Mutations in a minibinder against a Fournierella DUF5655 protein

The target is a DUF5655 domain-containing protein from Fournierella. Its site combines a surface of beta strands with neighboring loops, some rich in lysine and arginine and one in proline and tyrosine. The binder is a helical protein of 86 residues. All structures and effects on binding described here are computed, not measured.

Target sequence: MPRKEAGTMNGDALCFFDGKPEELALYEALEARIFSEIENVRLKVSKSQISFYSRRLFACVSFLRARRKAELPAHYIVLTLGLDRPLDTPRAAVVTEPYPNRWTHHFVLSRKEEIDDELMGWVKQAAVFAAVK

Starting binder sequence: QSLEEFIREFFRGLYELETARRFVEEHGPEIIRLLNNGRSDEAARRLIELAAQRPEVAEFLERFVIEAGGSAEEFLSLIEMFLEFQ

Predicted starting complex, target first:
Amino acid sequence: MPRKEAGTMNGDALCFFDGKPEELALYEALEARIFSEIENVRLKVSKSQISFYSRRLFACVSFLRARRKAELPAHYIVLTLGLDRPLDTPRAAVVTEPYPNRWTHHFVLSRKEEIDDELMGWVKQAAVFAAVK
Amino acid sequence: QSLEEFIREFFRGLYELETARRFVEEHGPEIIRLLNNGRSDEAARRLIELAAQRPEVAEFLERFVIEAGGSAEEFLSLIEMFLEFQ
Repeated sequence: MPRKEAGTMNGDALCFFDGKPEELALYEALEARIFSEIENVRLKVSKSQISFYSRRLFACVSFLRARRKAELPAHYIVLTLGLDRPLDTPRAAVVTEPYPNRWTHHFVLSRKEEIDDELMGWVKQAAVFAAVK
Repeated sequence: QSLEEFIREFFRGLYELETARRFVEEHGPEIIRLLNNGRSDEAARRLIELAAQRPEVAEFLERFVIEAGGSAEEFLSLIEMFLEFQ
């Protein structure tokens, strides 16, 4: 399982974004905030997603087509967060309850400004929920 | 039909339909392991083979591909997300 070290990008994460420099730039901004603001974070890169853990998974990044093709930006990433309740926000493109009291939220991100304190507040809530569930 | 709607239907189906949930929990790890070891064609074939044993799953996968324009790999990514967020 690949691990990020301080000051270097995970090689598998770079391969995940091969040919996708705009998406990589979005991801790097998001990753930096996650590692800065959540304690004891590690990540795992799979074929379809980059998963973030403390003890348990709290977030993942993918290219999930979470909106109609005409509504997707040309370059985007999707941040998926697990919470114990649904968020009432237009920023969440899709909200589902795949398991009782487990709510996933898919955020389509296409600009670095969308990686803001509000979004990171939800990421922190997801990390807290993952720690106690 | 949009992939957004099928994402909702996929996860709602797992919540409401025990057969689909059992399929993903029982077979998902094997299929995802193939996918993550660079054996995507084998993962897709295995998914289709196992889904054929359960008409509800086979029908849902067929609608996903035909109506939403999704690929087997996109379907597998939804399975992986479900398994990871448990």

In the starting model, binder helix 5 lies across the strands, helix 1 runs between the target loops around Arg65 and Pro98, and helix 2 reaches target Lys47. Each variant is built on the best design so far and compared with it.

Glu84Val replaces a helix 5 glutamate that forms a salt bridge with target Lys44, hydrogen-bonds to Tyr53 and rests against Leu57. For the complex, this is predicted to be a strongly affinity-reducing change. The variant cannot be placed reliably on the target. Valine can make neither polar interaction, which probably explains the loss.

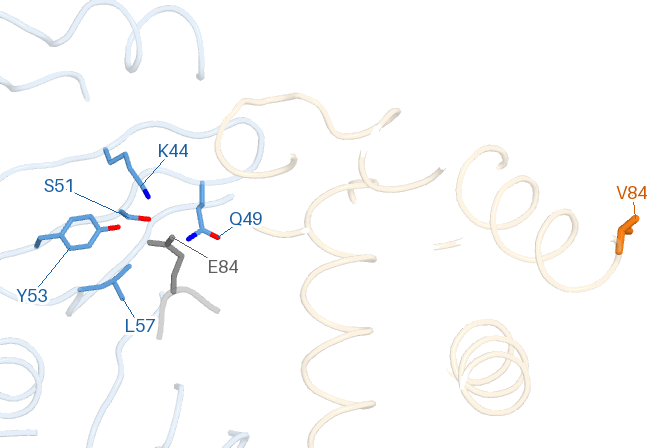
Glu84Val is overlaid on the earlier design's pose, with the old side chain gray, the new one orange, and target Lys44, Gln49, Ser51, Tyr53 and Leu57 blue. In every panel, a dashed line is a polar contact in that particular model; some don't hold up in repeat predictions, and the text doesn't count them.

Leu35Phe changes a helix 2 leucine that lies against target Lys47. As far as predicted binding goes, it is beneficial, and it is carried forward. The ring meets target Ser48 as well as Lys47, and its broad face may cover this loop more fully.

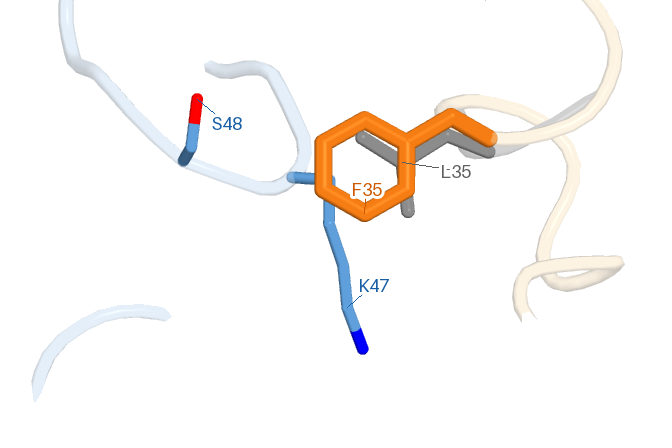
Leu35Phe is shown beside target Lys47 and Ser48.

Gln1Trp alters the binder's first residue, which touches target Arg68. In this model, it appears to leave the binder no better or worse at binding, and it is not kept. The tryptophan finds no consistent partner, suggesting that this terminal contact matters little.

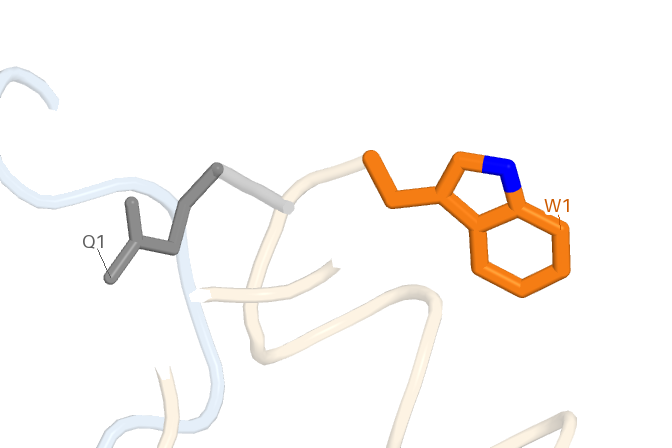
Gln1Trp is shown with the old binder overlaid on the new pose and no target residue near enough to draw.

Tyr15Val/Asn36Glu changes a helix 1 tyrosine that spans target Glu97 to Pro100 and a helix 2 asparagine that hydrogen-bonds to the backbone of target Lys47. The pair is a predicted loss for binding. Val15 reaches only target Pro98, while Glu36 keeps the backbone bond and adds a hydrogen bond to target Ser46. Reduced coverage of the proline loop is a plausible cause, but either mutation could be responsible.

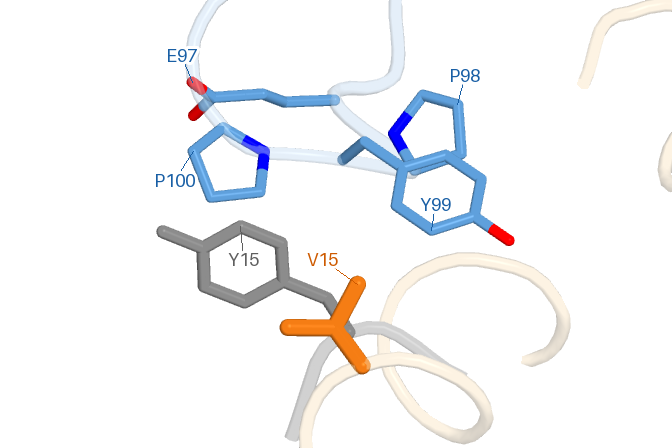
Tyr15Val is shown with target Glu97, Pro98, Tyr99 and Pro100.

Tyr15Ser/Phe85Gln replaces the same tyrosine and a helix 5 phenylalanine that sits against target Leu57, Ala59, Cys60, Thr80 and Gly82. The computed effect is a large reduction in affinity. No dependable arrangement of the complex emerges. Two aromatic rings give way to smaller polar groups, probably removing much nonpolar packing.

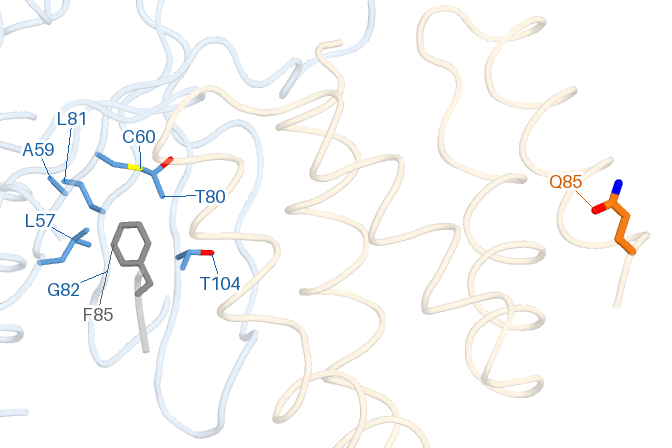
Phe85Gln is overlaid on the earlier design's pose, among target residues including Leu57, Ala59, Cys60 and Thr80.

Asn36Glu alone changes the binder residue that bonds to the backbone of target Lys47. For predicted binding, it is detrimental. Here the glutamate touches target Ser46 but lacks the backbone bond, perhaps because a carboxylate cannot donate a hydrogen bond as an amide can. The earlier Tyr15Val/Asn36Glu loss therefore cannot be assigned to Val15.

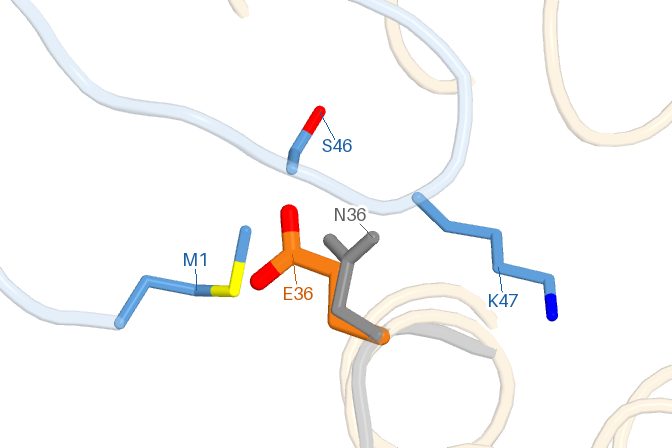
Asn36Glu is shown near target Met1, Ser46 and Lys47.

Phe35Ala/Phe85Met replaces the binder rings that lie on target Lys47 and Ser48 and on the strands around target Cys60. In this model, it appears to leave the binder far worse at binding. Ala35 only grazes target Lys47. Met85 touches target Leu57 and Leu81 and keeps its backbone bond to Lys133, but loses Ala59, Cys60, Thr80 and Gly82. Poorer packing at both positions may contribute.

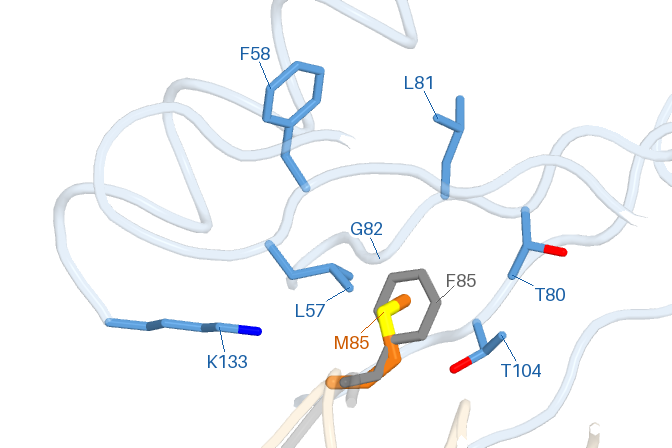
Phe85Met is shown with target residues including Leu57, Thr80, Leu81 and Lys133.

Phe85Gln alone changes the ring on the strand patch around target Leu57 and Cys60. It is a large predicted loss for binding. Again the binder has no reliable placement, so this mutation suffices for that result without Tyr15Ser. A polar amide is probably a poor substitute for a broad hydrophobic ring here.

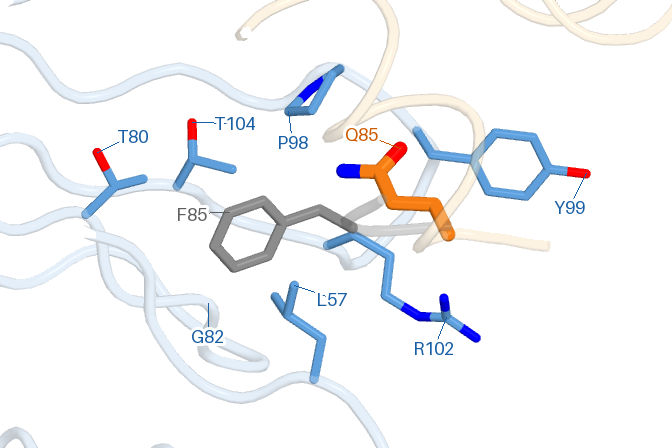
Phe85Gln is overlaid on the earlier design's pose, near target residues including Leu57, Thr80, Gly82 and Tyr99.

Leu3Tyr/Phe35Gln changes a helix 1 leucine that touches target Arg65, together with the ring on target Lys47 and Ser48. In the modelled complex, the variant is roughly affinity-neutral, and it is not kept. Tyr3 reaches target Leu64 as well as Arg65, while Gln35 retains only Lys47. A gain may offset a loss, or glutamine may be long enough to serve at position 35.

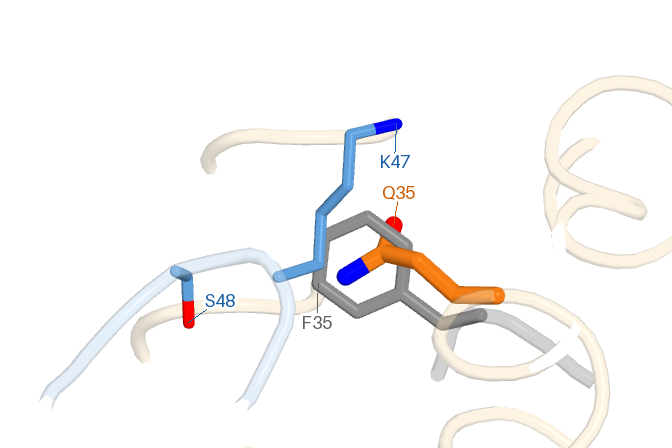
Phe35Gln is shown beside target Lys47 and Ser48.

Met81Ile replaces a helix 5 methionine that contacts target Cys60 and Leu64. As far as computed binding goes, it is beneficial, and it joins Phe35 in the best design so far. Isoleucine only brushes target Gln49, Cys60, Leu64, Thr80 and His106, while binder Asn36 gains contact with target Ser46. These contacts do not clearly explain the improvement, though a compact, less flexible side chain may fit more easily.

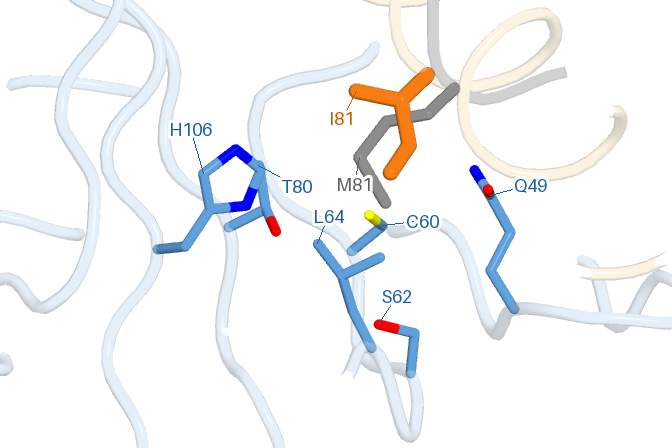
Met81Ile is shown with target Gln49, Cys60, Ser62, Leu64, Thr80 and His106.

Leu3Ile/Ile66Thr changes the leucine on target Arg65 and a helix 4 isoleucine with no consistent target contact. In this model, the pair appears to leave the binder better at binding, and both mutations are carried forward. Ile3 still touches target Arg65, and Thr66 has no regular partner on the target. Elsewhere, binder Glu5 gains a salt bridge with target Arg68, and binder Leu78 eases off target Leu64. A small shift in seating may be responsible, but neither mutation can be credited alone.

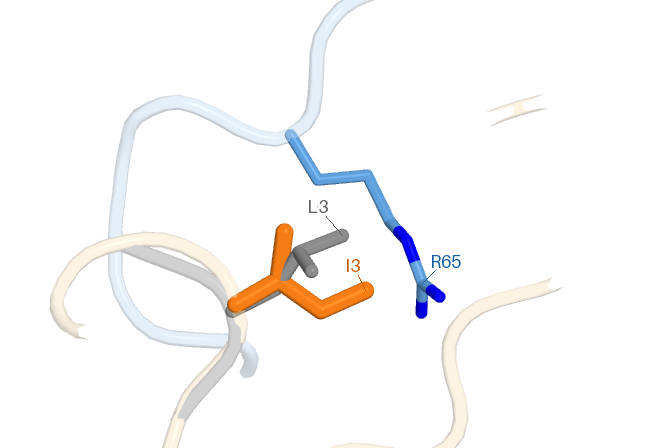
Leu3Ile is shown beside target Arg65.

Phe85Val replaces the ring on the strand patch, whose contacts now also include target Leu81 and Thr104. The prediction is a large loss for binding. Val85 keeps only its backbone hydrogen bond to target Lys133. Hydrophobicity alone seems insufficient, and the position probably needs the ring's size and shape.

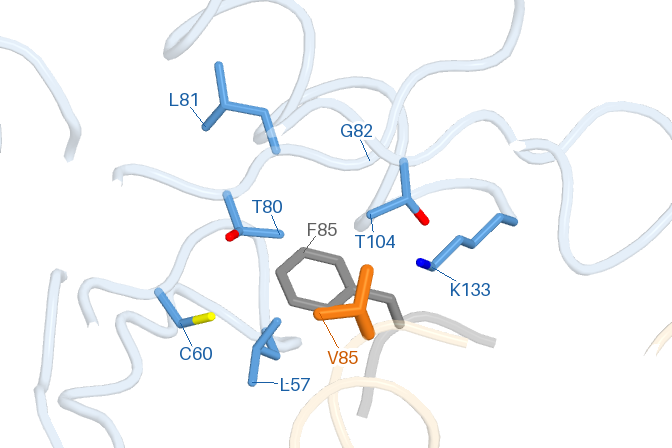
Phe85Val is shown with target residues including Leu57, Cys60, Thr80, Thr104 and Lys133.

Leu78Phe changes a helix 5 leucine that just reaches target Leu64. For the complex, it is computed to be a strongly affinity-reducing change. The ring settles against Leu64, but binder Glu4 loses target Ala66 and Arg67, and binder Glu5 loses its salt bridge. The extra bulk may displace helix 1 from that loop.

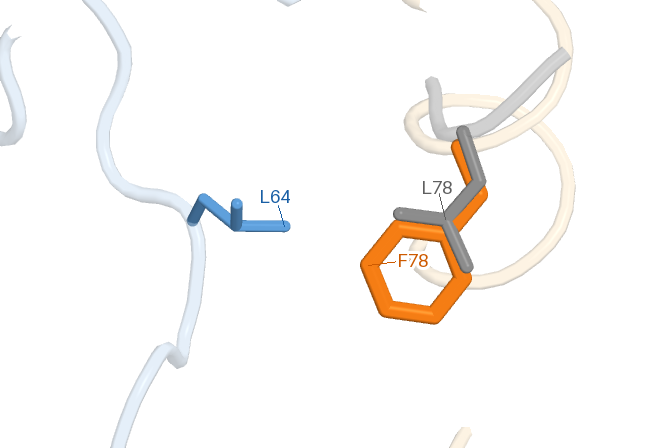
Leu78Phe is shown beside target Leu64.

Phe35Ala alone replaces the ring over target Lys47 and Ser48. Where predicted binding is concerned, it is detrimental. Alanine scarcely reaches Lys47, supporting the idea that this position needs a side chain large enough to cover the loop.

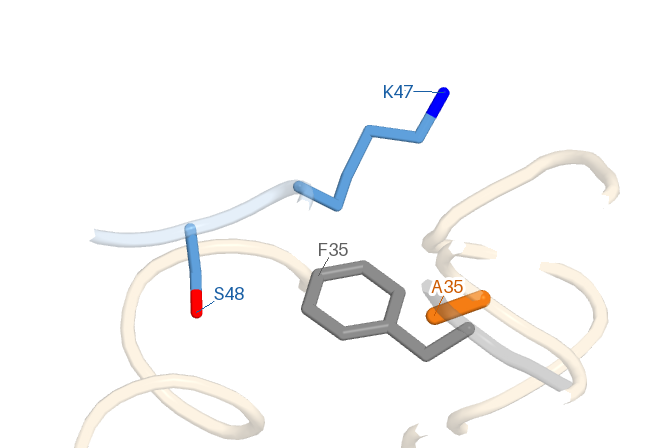
Phe35Ala is shown with target Lys47 and Ser48.

Asn36Arg changes the asparagine that now touches target Ser46 while bonding to the Lys47 backbone. In this model, it appears to leave the binder much worse at binding. Arginine keeps the Ser46 contact but loses the bond, and the binder's Glu5 salt bridge also disappears. Repulsion from target Lys44 and Lys47 may contribute, but since glutamate also fares poorly, the fit of a small neutral amide is the likelier common explanation.

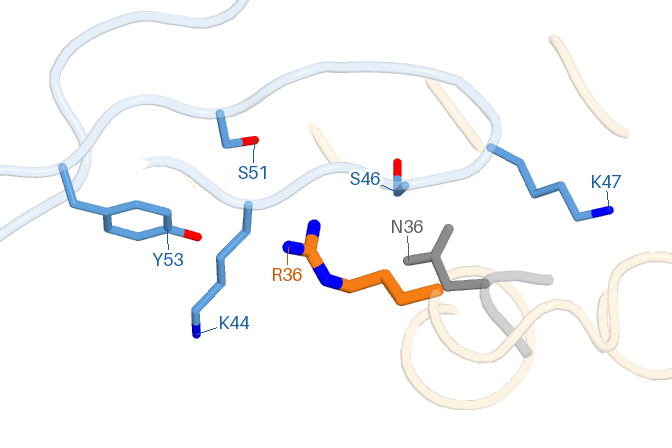
Asn36Arg is shown with target Lys44, Ser46, Lys47, Ser51 and Tyr53.

Ile81Tyr replaces the helix 5 isoleucine, which now rests against target His106. It is a large loss for modelled binding. Tyrosine contacts target Cys60, Thr80 and Thr104, while binder Glu4 loses target Ala66 and Arg67 and binder Arg8 loses target Val94. The ring may crowd the patch used by binder Phe85 and unsettle helix 1.

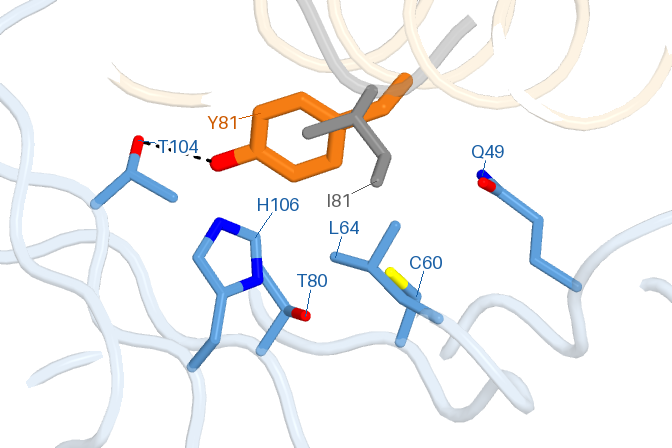
Ile81Tyr is shown with target Gln49, Cys60, Leu64, Thr80, Thr104 and His106.

Tyr15Ala/Arg21Met changes the tyrosine along target Glu97 to Pro100 and a helix 2 arginine lying on target Tyr99. The variant is predicted to reduce affinity greatly. Met21 still touches target Tyr99, whereas Ala15 retains only packing with target Pro98 and loses a backbone hydrogen bond to it. The contacts point toward loss of the tyrosine, although the two mutations are not separated.

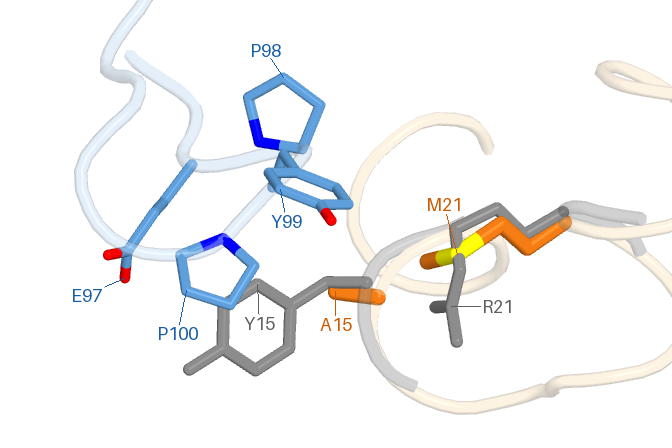
Tyr15Ala/Arg21Met is shown with target Glu97, Pro98, Tyr99 and Pro100.

The best design overall carries Leu3Ile/Leu35Phe/Ile66Thr/Met81Ile. It is predicted to bind far better than the starting design, and its interface is modelled with confidence.

Final binder sequence: QSIEEFIREFFRGLYELETARRFVEEHGPEIIRLFNNGRSDEAARRLIELAAQRPEVAEFLERFVTEAGGSAEEFLSLIEIFLEFQ

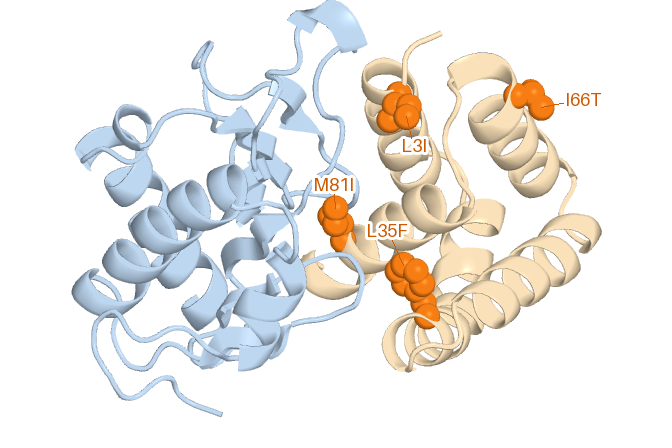
The final complex is shown with the target pale blue, the binder pale orange and the side chains that differ from the start as orange spheres.

The predictions favor a binder anchored by helix 5, with Phe85 on the target's strand patch and Glu84 paired with target Lys44, Ser51 and Tyr53. Nearby, they favor moderate aliphatic side chains, isoleucine at binder position 81 and leucine at 78. Against the target loop from Ser46 to Ser48, they favor a sizable residue such as phenylalanine at 35 and a neutral asparagine at 36. Binder Tyr15 appears worth keeping over the proline loop, as does the combination of Ile3 and Thr66, though both conclusions rest on paired mutations. The predictions argue against smaller or polar replacements at 85, removing the carboxylate at 84, alanine at 35, either charge at 36, and aromatic bulk at 78 or 81, where added local contact comes with lost contacts along helix 1.